Substitutions in a minibinder against Csm2

The target was the CRISPR system Cms protein Csm2, from Deinococci.

Target sequence: MKEYFQDAAKGLLKPHLFDEEAQRDAKKLLSAQVTRVQVRRYFGEVRALQARFHSEKSRSGAEAFARIQPYLGLLKAKAHYGRRNNSKTNDMVTFSEFMNQCIDGVHDDKGFEAMVKYLEAVVAYFMPEAKEGR

Starting binder sequence: SEEEEYNRKVALKSLEMLIEESKDDPEMEKSFKKLYELAEDEKVPISASVVIALNRIMLLYVWGDDEEDDKKAKEEVKSLLELLEEVRKKN

Backbone model:
Amino acid sequence: MKEYFQDAAKGLLKPHLFDEEAQRDAKKLLSAQVTRVQVRRYFGEVRALQARFHSEKSRSGAEAFARIQPYLGLLKAKAHYGRRNNSKTNDMVTFSEFMNQCIDGVHDDKGFEAMVKYLEAVVAYFMPEAKEGR
Amino acid sequence: SEEEEYNRKVALKSLEMLIEESKDDPEMEKSFKKLYELAEDEKVPISASVVIALNRIMLLYVWGDDEEDDKKAKEEVKSLLELLEEVRKKN
Repeated sequence: MKEYFQDAAKGLLKPHLFDEEAQRDAKKLLSAQVTRVQVRRYFGEVRALQARFHSEKSRSGAEAFARIQPYLGLLKAKAHYGRRNNSKTNDMVTFSEFMNQCIDGVHDDKGFEAMVKYLEAVVAYFMPEAKEGR
Repeated sequence: SEEEEYNRKVALKSLEMLIEESKDDPEMEKSFKKLYELAEDEKVPISASVVIALNRIMLLYVWGDDEEDDKKAKEEVKSLLELLEEVRKKN
């Protein structure tokens, strides 16, 4: 699973999370030929879940993460549910493994926010070099 | 550094896409071209935060759907221009 924190109790993020680590994962996605369309659509759903989380946090505070936690499982399933690729080296296998690792690292509200920021960084290094796709 | 060179490469690619997408928007095209000139300047270090800001602008400007996304994109461009211009002046 993905590790976001140098010190989780303090909320201290890893010092190179948003540069070296994000670049490395972006390069893996690029090498697997994951497309802009695939990532943009999925990241839009991640951002929608973040917006829902912030709304829930304003309303119920401590329960906000518990309320969105099932939808993290749904995001994982969506990344795994590839349309048409039955090869061991296809783009959907690489993308789903990446998303599984990211989501599996989320255990609380701080972890969720860290994951969304990390994904933003990965996407920032990925999008300019990626193929458009269908 | 190697990381800065890579960040600059990625930033310039993002700006090329933004310039292409702004052909029918002279004010934004001008702003993106100015950002491109700043990003090319070796006196302006390009951090991961700049790469991330440019991607956020792209998501809002190119992939955004409404006037709020356009407004946010313009605000982000203005903030990034001010930041990079100030960095260049100090170096």

All structures and binding outcomes described here were computed, not measured.

Trial 1. The binder received leucine in place of Tyr6 and arginine in place of Val51. Tyr6 had lain against target Gln23, Lys27 and Tyr125 and hydrogen-bonded to Glu129, while Val51 had met target Ala124 and Tyr125. The complex was predicted to be far looser than with the starting design, which remained the running best. No reliable binding mode emerged. Leucine lacks tyrosine's hydroxyl, and arginine probably crowded a nonpolar contact.

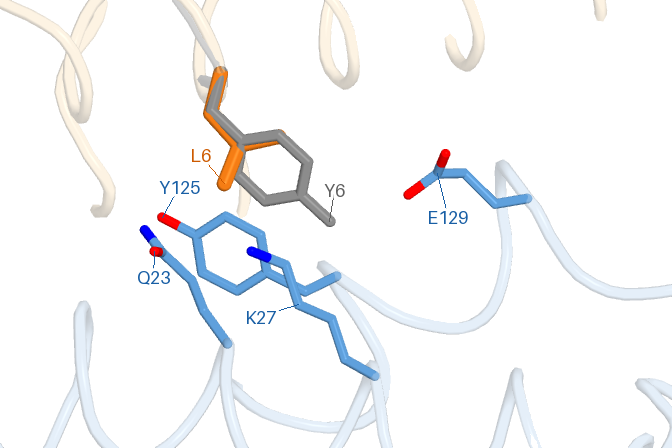
Leucine in place of Tyr6, overlaid on the earlier pose near target Gln23, Lys27, Tyr125 and Glu129, with the old side chain gray, the new orange and target residues blue. Here and below, any dashes link polar atoms that lie close in one sampled model; the text goes by what most predictions agree on, which may be fewer bonds.

Trial 2. Tryptophan was put in place of Asn7, and arginine in place of both Lys9 and Met17. These had respectively hydrogen-bonded to target Gln23 and Tyr125, paired with Glu129 and rested on Arg36. The modelled variant seemed a much weaker binder and could not be placed with confidence. Arginine at 17 may have repelled target Arg36, and tryptophan may have been too bulky.

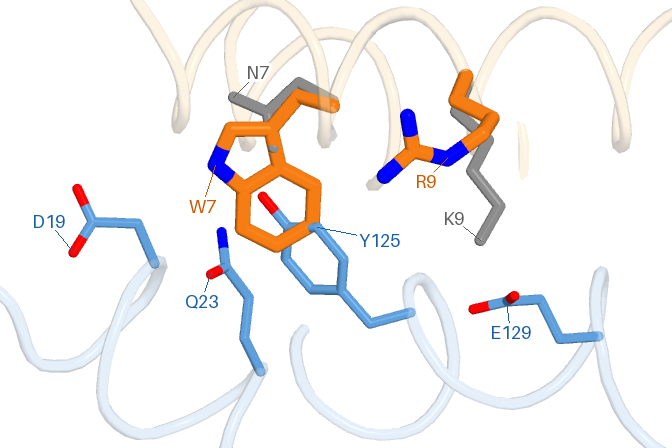
Tryptophan at 7 and arginine at 9, overlaid on the earlier pose near target Asp19, Gln23, Tyr125 and Glu129.

Trial 3. Helix 3 of the binder took serine in place of Ala48, tyrosine in place of Met58 and isoleucine in place of Leu59. Ala48 had touched target Asp19 and Tyr125, Leu59 had touched Phe43, and Met58 had no stable partner. Predicted binding surpassed that of the running best, and all three substitutions were carried forward. Ser48 kept the same neighbours, Tyr58 grazed target Met127, and Ile59 added Arg47. Binder Trp63 gained target Phe43 and Met127, and binder Met17 gained Pro128, suggesting closer nonpolar packing, though no single substitution could be credited.

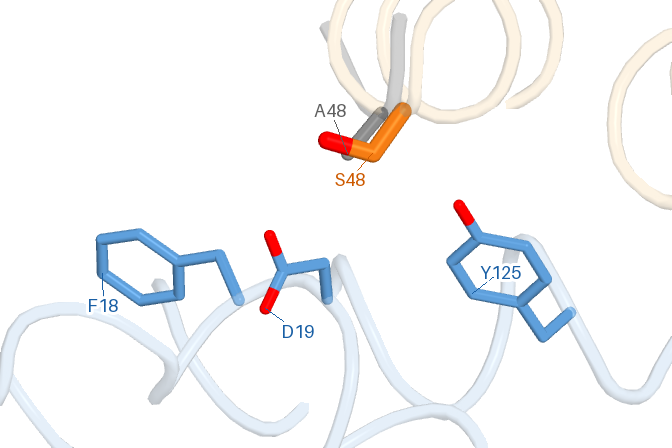
Serine in place of Ala48, with target Phe18, Asp19 and Tyr125.

Trial 4. The substitutions were valine in place of Tyr6, glutamate in place of Met17 and tyrosine in place of Trp63. Tyr6 had held its original contacts, Met17 had spanned target Arg36 and Pro128, and Trp63 had covered Arg40, Phe43 and Met127. The variant was dropped, being predicted to bind far worse. It had no dependable pose, plausibly because all three sites lost nonpolar surface.

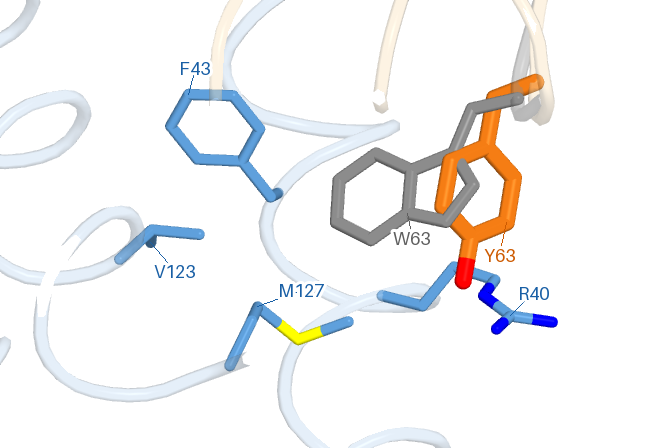
Tyrosine in place of Trp63, overlaid on the earlier pose near target Arg40, Phe43, Val123 and Met127.

Trial 5. Leucine in place of Tyr6 was combined with aspartate in place of Met17 and tyrosine in place of Asn55. The first two positions had the partners just described, and Asn55 had sat against target Val123 and Ala124. Following these substitutions, the binder was expected to bind much more weakly. Its placement was unresolved. Besides the loss of the ring at 6, a ring at 55 may have propped the helices apart.

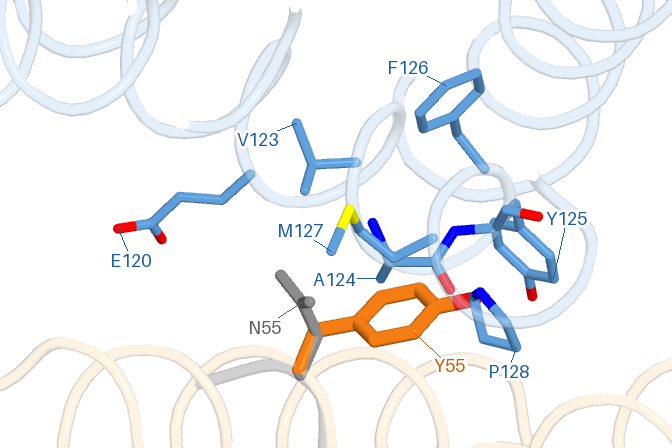
Tyrosine in place of Asn55, overlaid on the earlier pose near target Glu120 and Val123 through Pro128.

Trial 6. The binder received histidine in place of Tyr58, which had only brushed target Met127, and phenylalanine in place of Tyr61, which had no lasting contact. The predicted complex was about as tight as with the running best, and neither substitution was kept. Neither new ring engaged the target steadily, suggesting that both positions were peripheral.

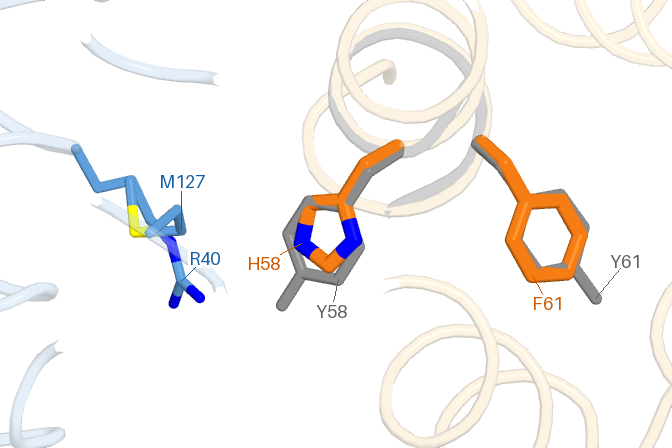
Histidine at 58 and phenylalanine at 61, with target Arg40 and Met127.

Trial 7. Helix 1 took asparagine in place of Tyr6 and phenylalanine in place of Val10. Both old residues had leaned on target Tyr125, with Tyr6 also meeting Gln23, Lys27 and Glu129, and Val10 meeting Pro128. In the model, the variant appeared a far weaker binder. Asn6 made only a hydrogen bond to target Gln23, while Phe10 extended to Glu129, and binder Ser48 lost its contacts. Added bulk at 10 apparently could not replace the ring at 6.

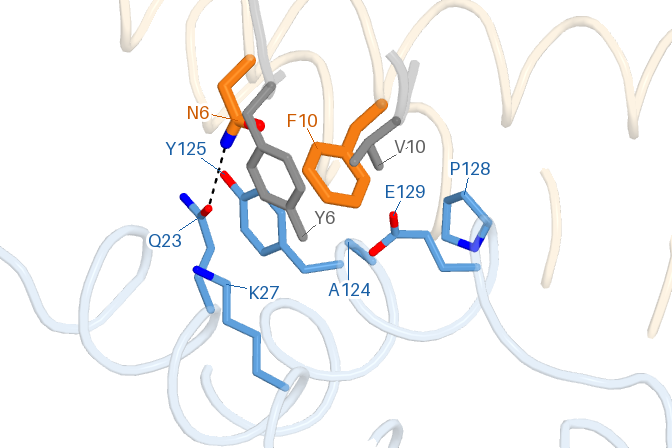
Asparagine at 6 and phenylalanine at 10, with target Gln23, Lys27, Ala124, Tyr125, Pro128 and Glu129.

Trial 8. Aspartate was put in place of Met17, which had touched target Arg36 and Pro128, and valine in place of Asn55, which had touched Val123 and Ala124. Computed binding trailed far behind that of the running best, with no trustworthy pose. Branched valine may have fitted poorly so near the target helix, and aspartate gave up methionine's nonpolar reach.

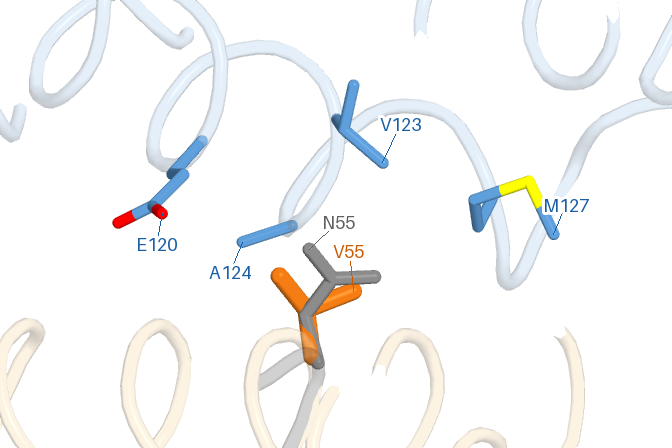
Valine in place of Asn55, with target Glu120, Val123, Ala124 and Met127.

Trial 9. The binder took leucine in place of Val10 and methionine in place of Val51. The valines had flanked target Tyr125, the first also touching Pro128 and the second Ala124. The variant was set aside, with worse predicted binding. Leu10 reached target Glu129, but Met51 lost Ala124. Binder Tyr6 and Asn7 also lost their hold on Tyr125, as though the longer side chains had displaced helix 1.

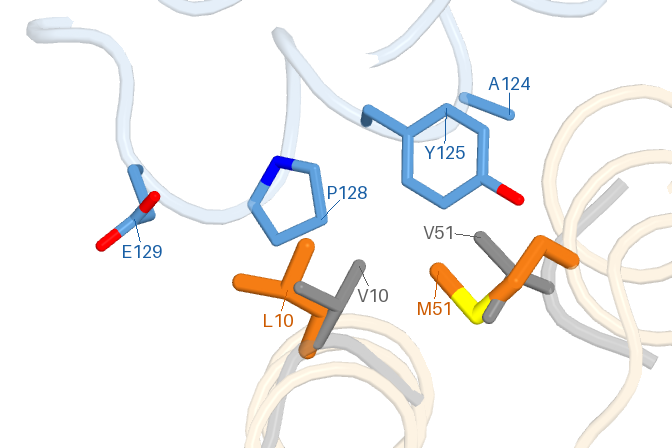
Leucine at 10 and methionine at 51, with target Ala124, Tyr125, Pro128 and Glu129.

Trial 10. The substitutions were glutamine in place of Tyr6, serine in place of Val10 and phenylalanine in place of Tyr58. The first two had packed around target Tyr125, and the third had skimmed Met127. With these substitutions, the binder was predicted to bind far more weakly. No credible complex emerged, perhaps because polar side chains covered target Tyr125 and Pro128 poorly.

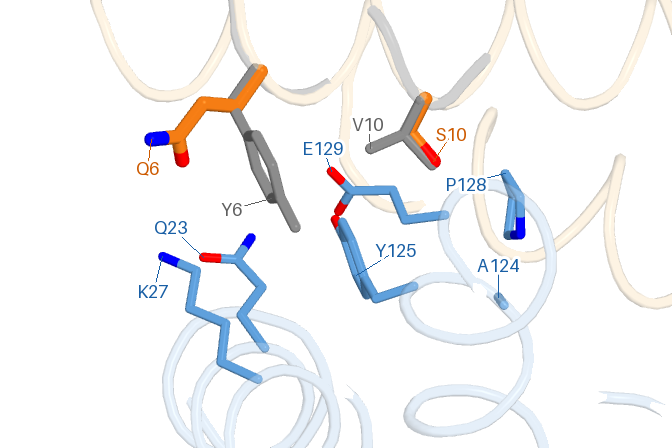
Glutamine at 6 and serine at 10, overlaid on the earlier pose near target Gln23, Lys27, Tyr125, Pro128 and Glu129.

Trial 11. Alanine in place of Lys13 accompanied phenylalanine in place of Tyr58 and isoleucine in place of Leu60. Lys13 had rested on target Pro128, Tyr58 had grazed Met127, and Leu60 had no steady target partner. The complex was computed to be much looser than with the running best, and its geometry was uncertain. These modest contacts did not readily explain so large a loss.

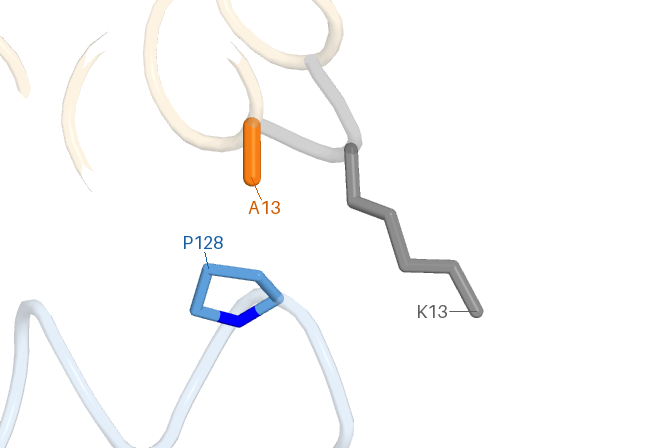
Alanine in place of Lys13, with target Pro128.

Trial 12. The binder received phenylalanine in place of Ser48, which had touched target Asp19 and Tyr125, and isoleucine in place of Val51, which had touched Ala124 and Tyr125. The modelled variant was seemingly a much weaker binder. Both positions kept their partners and Phe48 added target Phe18, but binder Asn7 lost its hydrogen bond to Tyr125. Crowding around that tyrosine was a possible cause.

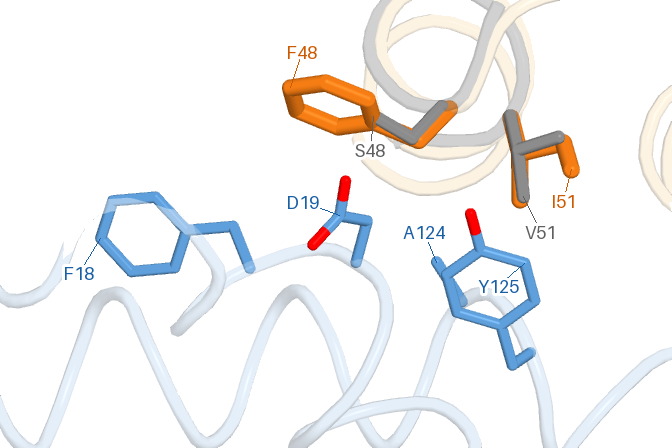
Phenylalanine at 48 and isoleucine at 51, with target Phe18, Asp19, Ala124 and Tyr125.

Trial 13. Phenylalanine was put in place of both Tyr58 and Trp63, and methionine in place of Leu60. Only Trp63 had made substantial contact, across target Arg40, Phe43 and Met127. Predicted binding fell far short of the running best, without a settled pose. As in trial 4, a smaller ring at 63 may have left that patch underfilled. However, every variant with Phe58 also fared badly.

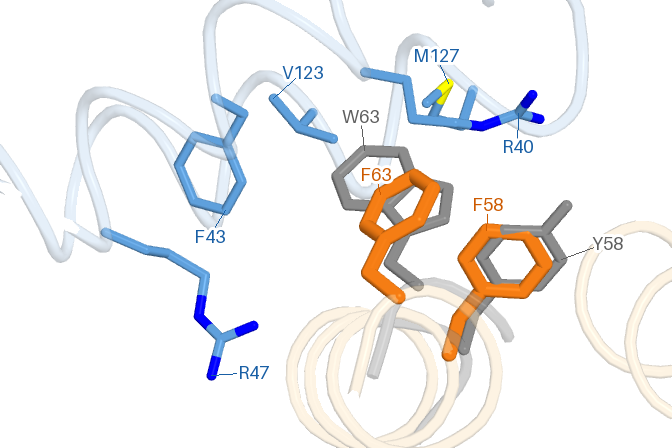
Phenylalanine at 58 and 63, with target Arg40, Phe43, Arg47, Val123 and Met127.

Trial 14. The binder took aspartate in place of Lys13, which had lain on target Pro128, and valine in place of Ile52, which had lain on Ala121. The variant was discarded, as it was expected to bind far worse. It could not be positioned reliably. Both side chains were shortened, probably withdrawing hydrocarbon from nonpolar partners.

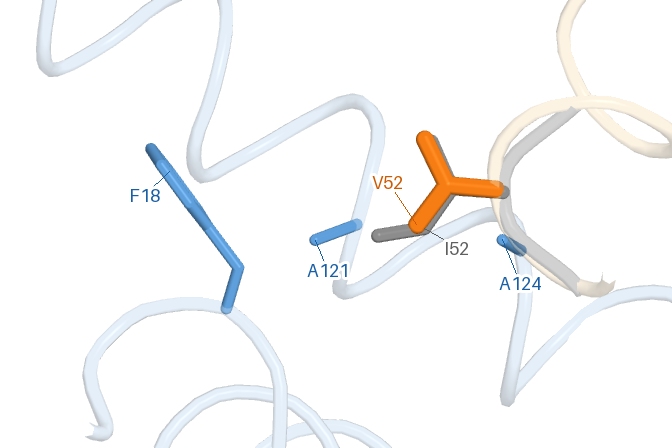
Valine in place of Ile52, overlaid on the earlier pose near target Phe18, Ala121 and Ala124.

Trial 15. Helix 3 received serine in place of Ala53, which had no stable target contact, and glycine in place of Asn55, which had abutted target Val123 and Ala124. Following these substitutions, the binder was predicted to bind more strongly, and it became the running best. Ser53 made no steady contact and Gly55 only skimmed target Ala124. Binder Met17 and Tyr58 now packed against target Met127, and Ile52 against Phe18, although Ser48 lost its contacts and Ile59 left Arg47. Removing the side chain at 55 may have let the helices settle closer, but Ser53 could also have contributed.

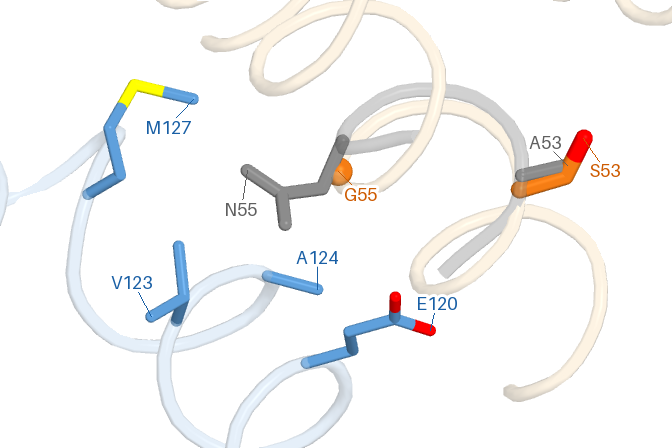
Serine at 53 and glycine at 55, with target Glu120, Val123, Ala124 and Met127.

Trial 16. The substitutions were tryptophan in place of Ser14, glutamate in place of Lys30 and methionine in place of Ile59. Ser14 had lightly touched target Ala124, Met127 and Pro128, Lys30 had no steady partner, and Ile59 had met Phe43, Glu120 and Val123. The modelled complex was likely no different in strength, so the running best stood. Trp14 packed against serine's former neighbours and hydrogen-bonded to the Ala124 backbone, and Met59 kept isoleucine's partners. Binder Met17 and Tyr58 lost target Met127, perhaps cancelling any gain.

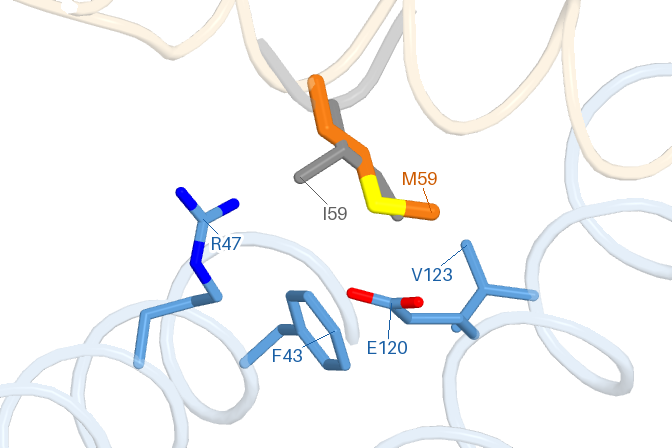
Methionine in place of Ile59, with target Phe43, Arg47, Glu120 and Val123.

Trial 17. The binder received leucine in place of Asn7, which had hydrogen-bonded to target Tyr125, and tyrosine in place of Met17, which had touched Arg36, Met127 and Pro128. The modelled variant seemed much the same as a binder and was not retained. Tyr17 preserved those contacts and added a hydrogen bond to target Arg36. This may have offset the bonds lost by Leu7, to Tyr125, and by binder Tyr6, to Glu129.

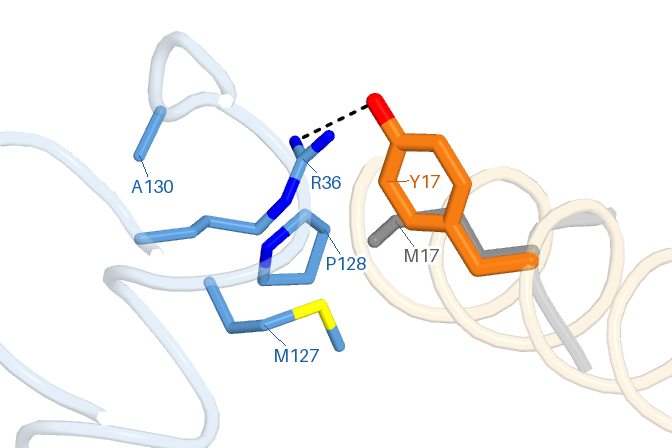
Tyrosine in place of Met17, with target Arg36, Met127, Pro128 and Ala130.

Trial 18. Phenylalanine was put in place of Val51, which had met target Ala124 and Tyr125, and tryptophan in place of Tyr58, which had met Met127. Computed binding lagged far behind that of the running best. Both rings kept those partners, but binder Tyr6 lost target Gln23 and Tyr125, and Ile52 lost Ala121. As in trial 9, bulk at 51 may have pushed neighbouring residues away.

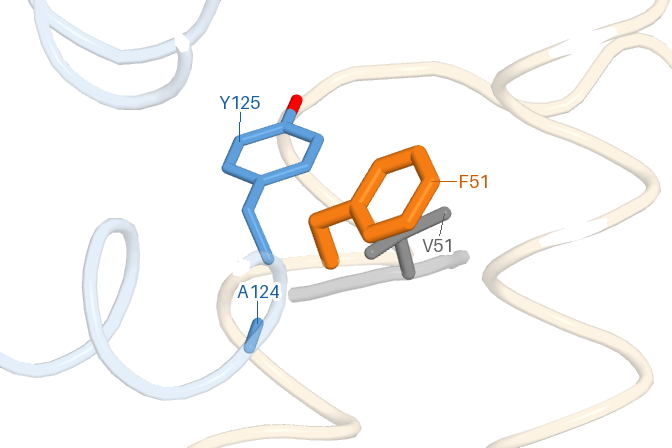
Phenylalanine in place of Val51, with target Ala124 and Tyr125.

Trial 19. The binder took aspartate in place of Met17, leucine in place of Ile59 and proline in place of Val62. Met17 had touched target Arg36, Met127 and Pro128, Ile59 had touched Phe43, Glu120 and Val123, and the Val62 backbone had hydrogen-bonded to Arg40. The variant was dropped, with worse predicted binding. Asp17 formed a salt bridge with target Arg36 but gave up the nonpolar contacts, and Leu59 lost Glu120. Pro62 kept the backbone bond yet may have distorted helix 3, since binder Arg56 lost its salt bridge to Glu120 and Trp63 left Phe43.

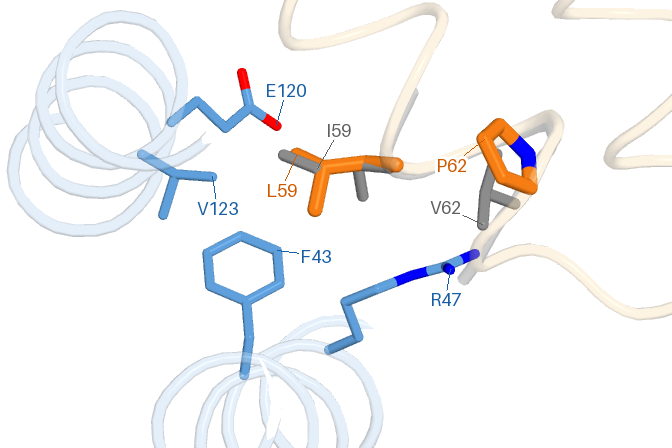
Leucine at 59 and proline at 62, with target Phe43, Arg47, Glu120 and Val123.

The best design overall came from trial 15 and carried Ser48, Ser53, Gly55, Tyr58 and Ile59. It was predicted to bind far better than the starting design, with a confidently modelled interface.

Final binder sequence: SEEEEYNRKVALKSLEMLIEESKDDPEMEKSFKKLYELAEDEKVPISSSVVISLGRIYILYVWGDDEEDDKKAKEEVKSLLELLEEVRKKN

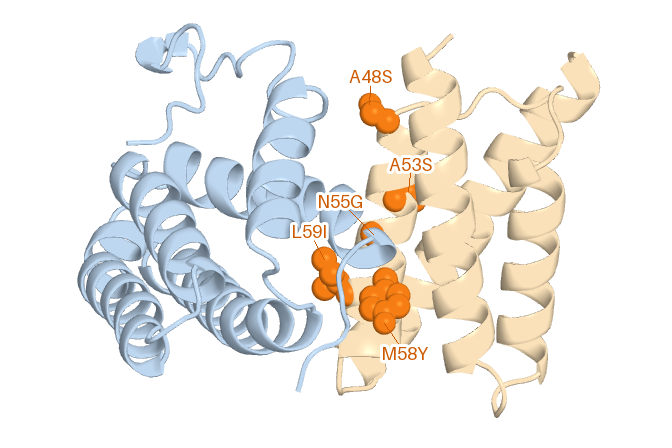
The whole final complex, with the target pale blue, the binder pale orange and side chains that differ from the start as orange spheres.

The predictions favored a close fit of binder helices 1 and 3 against the target stretch from Glu120 to Glu129. Around target Tyr125, they favored tyrosine at binder position 6 and compact valines at 10 and 51. Further along, they favored isoleucine at 52 against target Phe18 and Ala121, glycine at 55 facing Ala124, and isoleucine or methionine at 59 with tryptophan at 63 over Phe43 and Val123. Position 17 suited a long, uncharged side chain, methionine or tyrosine, reaching target Arg36, Met127 and Pro128. Salt bridges bordered this core, from binder Lys9, Arg56 and Asp69 to target Glu129, Glu120 and Arg47 respectively.

The predictions disfavored smaller side chains at binder positions 6, 13 and 63, larger ones at 10 and 51, branching or bulk at 55, and charge at 17. Because substitutions were always tested in combination, each of these preferences remained an inference.